Client: A phenylalanine on a strand of the Yersinia ruckeri alkaline proteinase inhibitor marks the site for my antibody Fv.

The target: SSLVLPKVGDLSGQWQLQLNVSGAKICDIELKNTPITPDLIWHASGDTDCLSQLLGSAPQGWRPTPDGIMLTDETGSAVAFFERAQNGYENTLPDDAGVIVLRRVQE

The starting Fv: VH: QVQLVQSGAEVKKPGASVKVSCKAFGYTSTRVLIHWVRQAPGQGLEWVGWIHIANGNTNYAQKFQGRVTMTRDTSISTAYMELSRLRSDDTAVYYCARSLALSRVIEIWGQGTMVTVSS VL: DIQMTQSPSSVSASVGDRVTIACRASESVRSYLNWYQQRPGKAPQLLIYAVSIPPSGVPSRFSGSGSGTDFTLTINSLQPEDFATYYCQQSYSSSYTFGGGTKLEIK

Co-folded model of the target and the binder:
């Protein structure tokens, strides 16, 4: 079947990022429904210091892709890509050194 | 704004080695990959490998395994590519380029370094 | 290694034309497909990443599409500055590969 681009409204909300190892710090991030560039990039915000340490750069934008979620800077340049996985979204580090998980905040 | 500035052109004989440098300006995270991509005259782009600046880990294209070494010196924001046992078909422009480690997108390119291998 | 095959290898076109460049991967690269533009004598520049996302500053006449193994770069209403060589590139596998390039020449 063909891939379907997820709707922004279905993915917006409160999320968390964490390296999948014991004791790793959790970084909060909100994926907003407010566009930076119409139909292309939407606002993201969160704990800037935590996100910068985890990702190498603090994302300020995001967008859905057919295979996942791209976190971007405010100009739309790529910061980190998270592929759809069983329980959220994942980024496998270079050299398979670990996995960063992007998942919804549960209530 | 990040810029990559490479060392100058090199002329080498077959059998020698060459070491090209790539200095980063504009204050970047060390959680980046520096890629090396070459282009022989009139030919397309060929990926040589990457080095992870934070930890020094490398990944080389199979074609270059055993002949290429990539290193870095984080104190001066510089990455290096050394290619040994040079042959005439190693004549190419060698580019360094940067991706954030987690994006898998090469976004910033150096100006290129021409390496000519001739007898 | 994932082989990337571009077609055509060259194309002659006029200012104002619409041009389509194809890129086929030997196995699925999912959304890890990027396009680069290289003007004569210059370093390559990122044109499109993650199949369809333009970074800041890329004119809207450039668009990318496709999924899995089959990808397309489309240039609507060619401008004089668009005469360059275009490369697709996959970053799905640990060993990145470029397509052979498509040279776009003025008719």
């Amino acid at each position: 079947s063909s891939l379907v681009l997820p709707k922004v409204g279905d993915l917006s909300g409160q999320w968390q990022l964490q390296l999948n190892v014991s004791g790793a710090k959790i970084c909060d991030i909100e994926l907003k429904n407010t566009p930076i560039t119409p139909d292309l990039i939407w606002h993201a915000s969160g704990d800037t210091d935590c996100l910068s340490q985890l990702l190498g750069s603090a994302p300020q934008g995001w967008r859905p892709t057919p295979d996942g979620i791209m976190l971007t800077d405010e100009t739309g340049s790529a910061v980190a890509f998270f592929e759809r996985a069983q329980n959220g979204y994942e980024n496998t580090l270079p050299d398979d050194a670990g996995v960063i998980v992007l998942r919804r905040v549960q209530e | 704004q990040v810029q990559l500035v490479q060392s100058g052109a090199e002329v080498k004989k077959p059998g020698a080695s060459v070491k090209v440098s790539c200095k980063a300006f504009g204050y970047t995270s060390t959680r980046v990959l520096i890629h090396w991509v070459r282009q022989a005259p009139g030919q397309g782009l060929e990926w040589v490998g990457w080095i992870h600046i934070a930890n020094g880990n490398t990944n080389y294209a199979q074609k270059f395994q055993g002949r290429v070494t990539m290193t870095r010196d984080t104190s001066i924001s510089t990455a290096y590519m050394e290619l040994s046992r040079l042959r005439s078909d190693d004549t190419a422009v060698y580019y360094c380029a940067r991706s954030l480690a987690l994006s898998r997108v090469i976004e910033i390119w150096g100006q290129g370094t021409m390496v000519t291998v001739s007898s | 290694d994932i082989q990337m095959t571009q077609s055509p290898s060259s194309v002659s076109a006029s200012v104002g034309d619409r041009v389509t460049i194809a890129c086929r991967a030997s196995e699925s690269v999912r959304s890890y497909l990027n396009w680069y533009q290289q003007r004569p004598g210059k370093a390559p520049q990122l044109l499109i990443y993650a199949v369809s996302i333009p970074p800041s500053g890329v004119p809207s006449r450039f668009s990318g599409s496709g999924s899995g193994t089959d990808f397309t770069l489309t240039i609507n209403s060619l401008q004089p500055e668009d005469f360059a060589t275009y490369y697709c590139q996959q970053s799905y596998s640990s060993s990145y590969t470029f397509g052979g390039g498509t040279k776009l020449e003025i008719k």

Consultant: That is Phe81. Binder residues carry HC or LC, for heavy or light chain, and are numbered sequentially along each; unlabelled residues are the target's. Every structure and outcome here is a prediction, with no measurements behind it.

Client: LC Tyr49, in the framework, touches Met70, Ser77 and Ala78 and hydrogen-bonds to Gly76's backbone. Is the LC Tyr49Trp mutant a stronger binder than the starting baseline?

Consultant: No, it's predicted weaker. Tryptophan rests against Arg63 and Met70 but gives up Gly76, Ser77 and Ala78, probably because it is bulkier and lacks the hydroxyl.

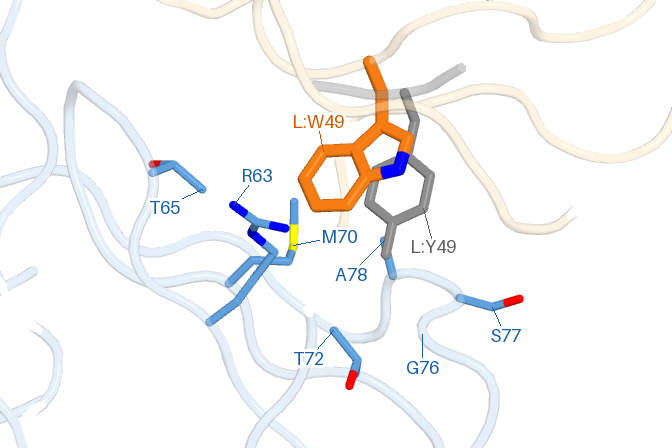
LC Tyr49Trp near Arg63, Met70 and Gly76, with the old side chain gray, the new orange and target residues blue. In every panel, a dashed line is a polar contact in that particular model; the text counts only contacts that most of the models share.

Client: In CDR-H3, HC Leu100 touches Val79, and HC Ser103 pairs backbones with it. LC Ser31 hydrogen-bonds to Asp67. Is HC Leu100Trp + HC Ser103Leu + LC Ser31Arg an upgrade?

Consultant: No, it's a large predicted downgrade. No reliable pose emerges. Crowding against the strand is plausible, but no single mutation can be blamed.

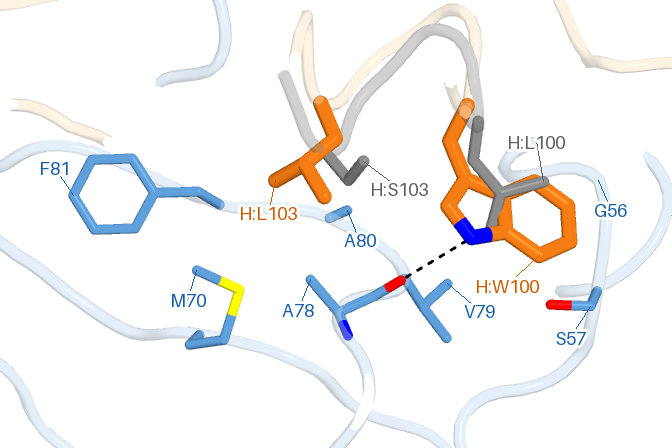
HC Ser103Leu and HC Leu100Trp around Ala78, Val79 and Ala80.

Client: HC Asn57 hydrogen-bonds to Asp95. LC Arg30 forms a salt bridge with Glu83, and LC Tyr32 covers Phe81 and Glu83. Does HC Asn57Tyr + LC Arg30His + LC Tyr32Asn make a better or worse binder?

Consultant: A far worse one, as modelled. The new tyrosine finds no stable partner, histidine replaces the salt bridge with a hydrogen bond, and asparagine only grazes Phe81 and Glu83. These losses probably add up.

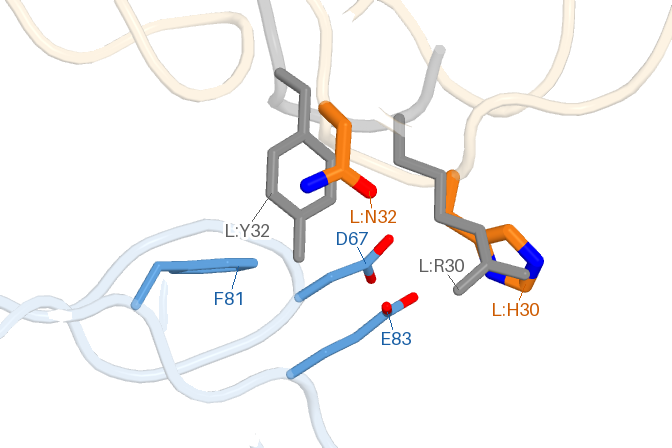
LC Tyr32Asn and LC Arg30His beside Phe81 and Glu83.

Client: HC Leu33, in CDR-H1, just brushes Pro94. Is binding impaired by HC Leu33Met?

Consultant: No, it's predicted to be preserved. Methionine settles against Pro94, apparently too small a gain to matter, so the baseline stays.

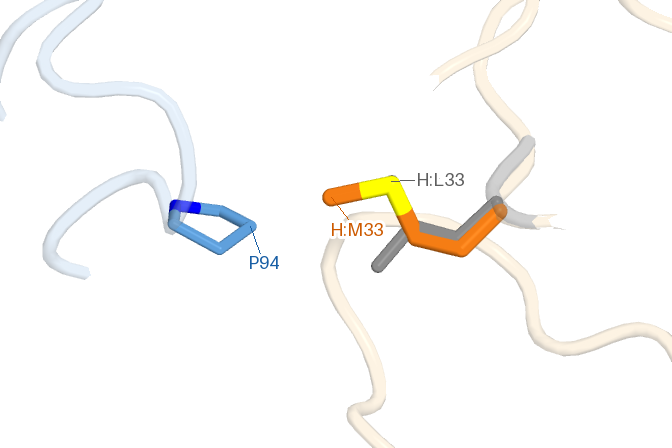
HC Leu33Met beside Pro94.

Client: HC Ser103 lies against Ala78 and Val79, LC Ser31 bonds to Asp67, and LC Ser56 touches Thr75. Is HC Ser103Tyr + LC Ser31His + LC Ser56Leu stronger?

Consultant: No, it's computed to be far weaker, with no dependable pose to interpret. A ring may not fit at HC position 103.

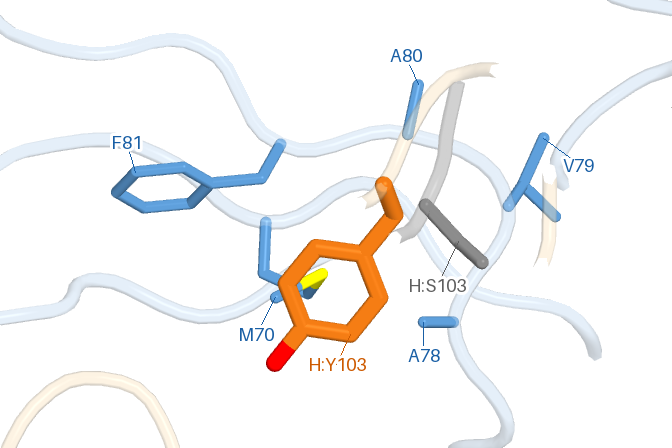
HC Ser103Tyr near Met70, Val79 and Phe81.

Client: HC Leu102 nestles among Leu55, Ala80, Asn91 and Ile100. LC Tyr32 meets Phe81 and Glu83, and LC Tyr49 spans Met70 and Gly76 to Ala78. Is HC Leu102His + LC Tyr32His + LC Tyr49Met an upgrade?

Consultant: No, a steep downgrade is expected. Both histidines keep the old partners, while methionine loses Met70 and Gly76. Burying polar histidine in a largely greasy pocket may also cost, though nothing isolates that.

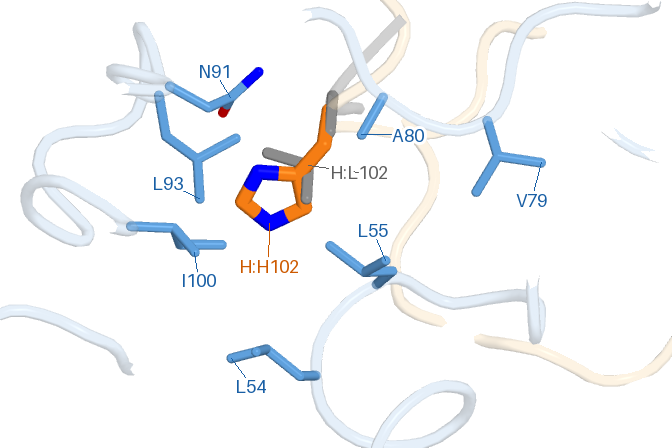
HC Leu102His among Leu55, Ala80, Asn91 and Ile100.

Client: HC Arg31 bonds to Leu54's backbone, HC Ser103 to Val79's, and LC Ile53 leans on Arg63. Is the binder better or worse with HC Arg31Tyr + HC Ser103Trp + LC Ile53Gln?

Consultant: Far worse, by prediction. The pose is again uncertain, and again the mutant enlarges HC Ser103, which strengthens that suspicion.

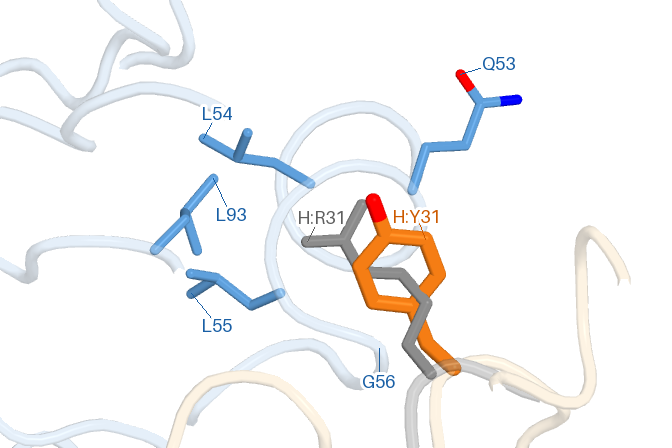
HC Arg31Tyr near Leu54, Leu55 and Gly56.

Client: HC Ser29 and HC Arg31 bond to the backbones of Gly56 and Leu54 respectively, and HC Asn57 to Asp95. Does HC Ser29Asp + HC Arg31Phe + HC Asn57Lys impair binding?

Consultant: Not at all; predicted binding is enhanced, and this becomes the baseline. Aspartate only skims Gly56 and Ser57, phenylalanine lies on Leu55 and Gly56, and lysine forms a salt bridge with Asp95. The charge pair is a likely contributor, but the three mutations aren't separated.

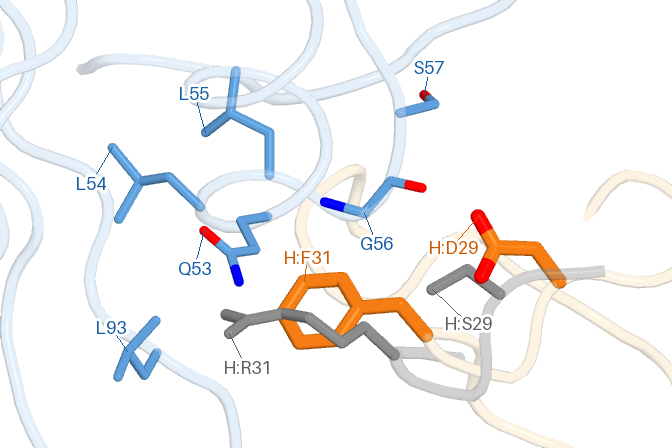
HC Arg31Phe and HC Ser29Asp near Leu55, Gly56 and Ser57.

Client: HC Ser99 has no lasting contact, HC Leu100 touches Val79, and HC Ala101 grazes Pro94. Is HC Ser99Thr + HC Leu100Pro + HC Ala101Leu stronger than that baseline?

Consultant: No, it's modelled as weaker. Threonine stays unengaged, proline meets Ala78 instead, and leucine reaches Pro94, while HC Leu33 and HC Trp50 lose it. Leucine may displace them, or proline may strain the loop.

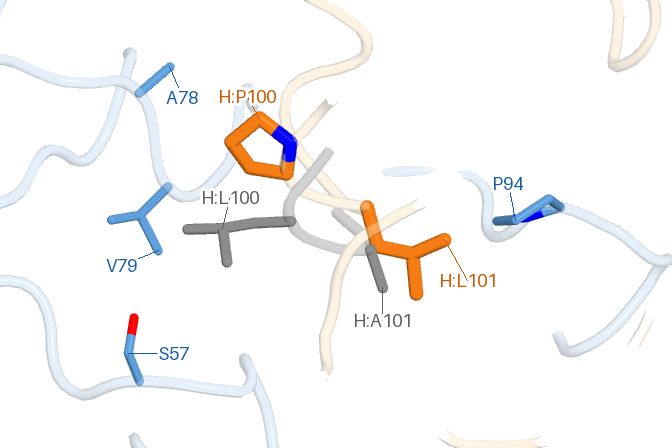
HC Leu100Pro and HC Ala101Leu near Ala78, Val79 and Pro94.

Client: HC Phe31 sits on Leu55 and Gly56, HC Leu100 on Val79, and LC Ile53 on Arg63. Is HC Phe31Lys + HC Leu100His + LC Ile53Ala an upgrade?

Consultant: Yes, a predicted upgrade, and all three carry forward. Lysine and histidine keep those contacts. Alanine hardly reaches Arg63, which now hydrogen-bonds to LC Tyr49 and LC Pro54's backbone, perhaps because it has more room.

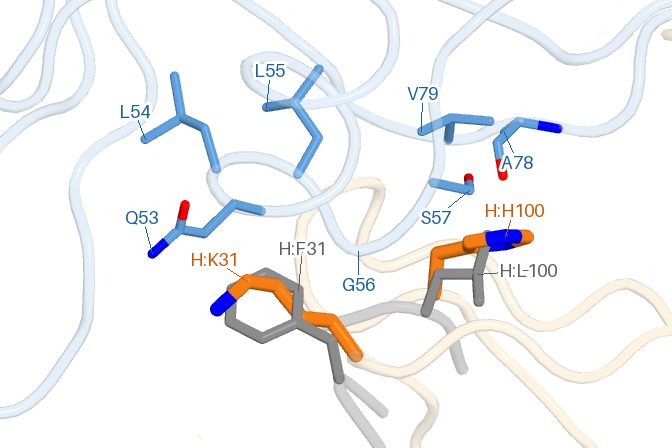
HC Phe31Lys and HC Leu100His near Leu55, Gly56 and Val79.

Client: HC Glu107 touches Ser77 and bonds to Ala78's backbone. Does HC Glu107Gln make a better or worse binder?

Consultant: Neither; it's computed to be comparable and isn't kept. Glutamine retains both contacts, suggesting the charge matters little.

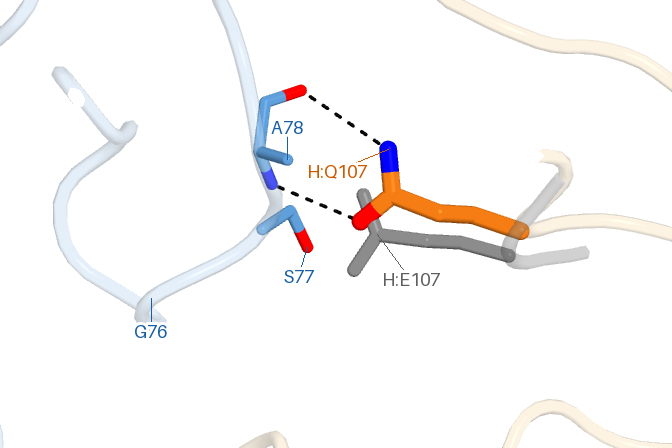
HC Glu107Gln beside Ser77 and Ala78.

Client: HC His100 rests on Val79. Is binding impaired by reverting it, with HC His100Leu?

Consultant: No, predicted binding is preserved, and histidine stays. Leucine also covers Val79, so the earlier gain probably comes from HC Lys31, LC Ala53 or both. The two Arg63 hydrogen bonds vanish here, however, so they don't explain it well.

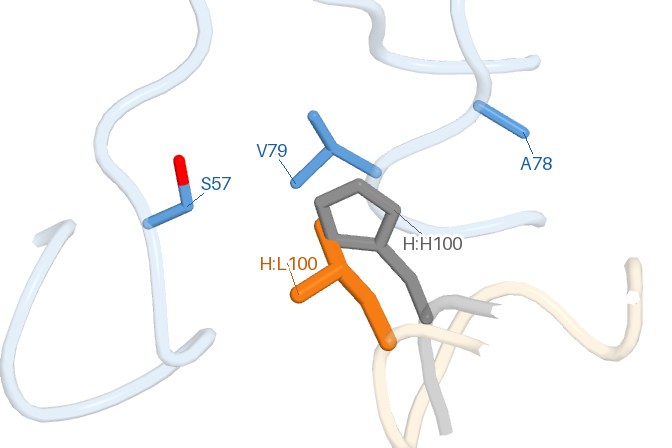
HC His100Leu beside Ala78 and Val79.

Client: HC Ser103 still touches Ala78 and pairs with Val79's backbone. Is HC Ser103Met, alone, stronger?

Consultant: No, it's predicted far weaker. Methionine spreads over Met70 and Ala78 to Phe81, but the backbone pairing disappears and HC His100 leaves Val79. Its bulk seems to pry the loop off the strand, consistent with the leucine, tyrosine and tryptophan mutants.

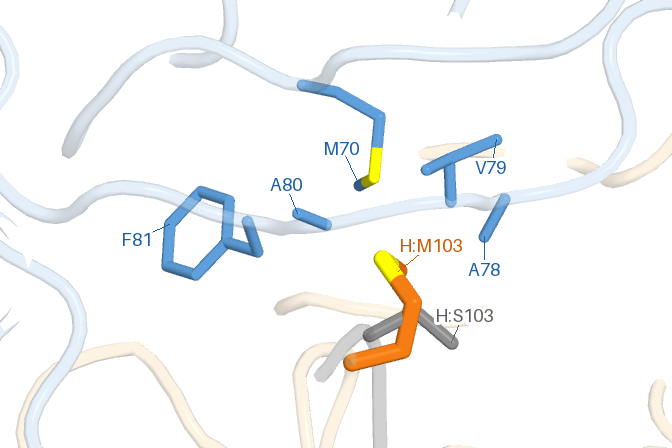
HC Ser103Met among Met70, Val79, Ala80 and Phe81.

Client: HC Glu107 meets Ser77 and Ala78. LC Tyr49 covers Met70 and, like LC Pro54's backbone, bonds to Arg63. Is HC Glu107Tyr + LC Tyr49Arg + LC Pro54Tyr an upgrade?

Consultant: No, it's a large computed downgrade. HC Tyr107 keeps the old partners and LC Arg49 gains a salt bridge with Asp67, but both Arg63 bonds go and the pose shifts. Positive charge beside Arg63 may be unwelcome.

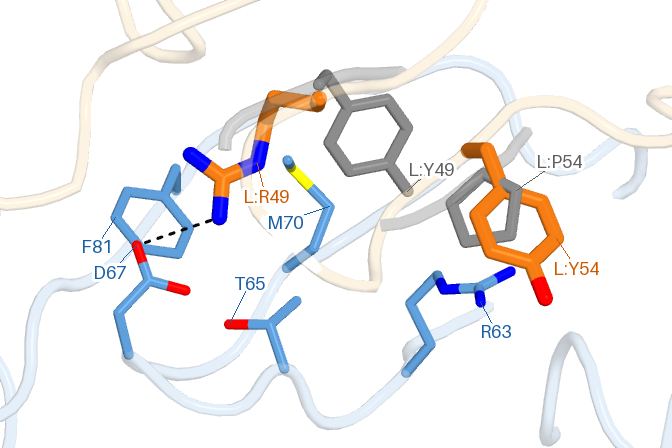
LC Tyr49Arg and LC Pro54Tyr near Arg63, Asp67 and Met70.

Client: HC His100 has Val79 as its partner. Does HC His100Tyr make a better or worse binder?

Consultant: A slightly better one, as predicted, and it's kept. Tyrosine covers Ala78 and Val79 and hydrogen-bonds to Asp73, probably through a hydroxyl that histidine and leucine lack.

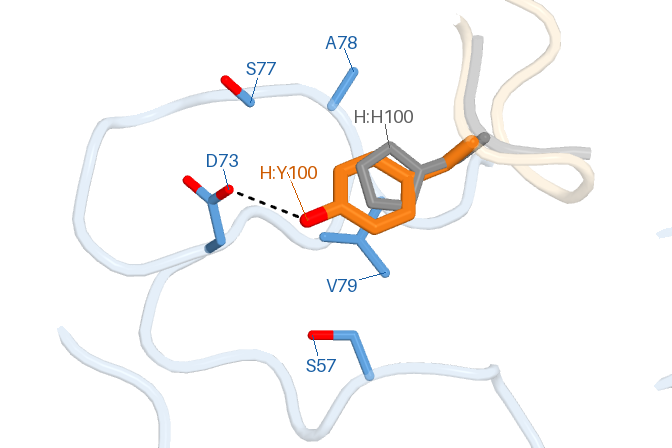
HC His100Tyr near Asp73, Ala78 and Val79.

Client: Which design comes out best?

Consultant: That one, predicted to bind far better than the start. It carries HC Ser29Asp + HC Arg31Lys + HC Asn57Lys + HC Leu100Tyr + LC Ile53Ala.

Its sequence: VH: QVQLVQSGAEVKKPGASVKVSCKAFGYTDTKVLIHWVRQAPGQGLEWVGWIHIANGKTNYAQKFQGRVTMTRDTSISTAYMELSRLRSDDTAVYYCARSYALSRVIEIWGQGTMVTVSS VL: DIQMTQSPSSVSASVGDRVTIACRASESVRSYLNWYQQRPGKAPQLLIYAVSAPPSGVPSRFSGSGSGTDFTLTINSLQPEDFATYYCQQSYSSSYTFGGGTKLEIK

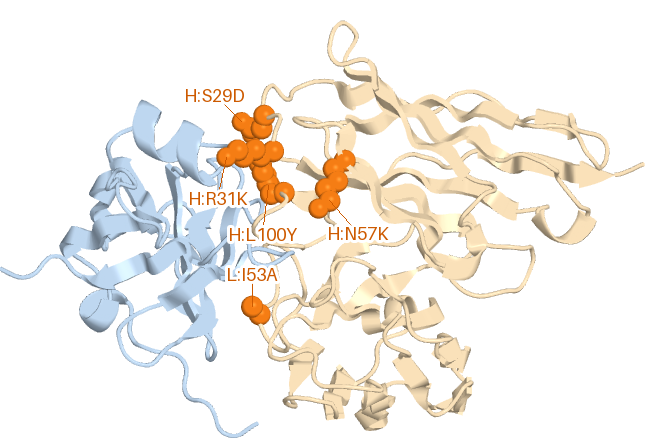
The final complex, target pale blue and binder pale orange, with side chains that differ from the start as orange spheres.

Client: What does this target want from a binder?

Consultant: The predictions favor CDR-H3 lying along the Val79 to Phe81 strand, with small HC Ser103 allowing backbone pairing, hydrophobic HC Leu102 in the pocket and, more modestly, HC Tyr100 reaching Asp73. They prefer LC Tyr49 over Met70. On evidence from combined mutations only, they also favor LC Tyr32 on Phe81 and positive charges facing the acids: HC Lys57 for Asp95 and LC Arg30 for Glu83. Above all, they disfavor bulk at HC position 103, where extra side-chain contact appears not to repay lost backbone pairing.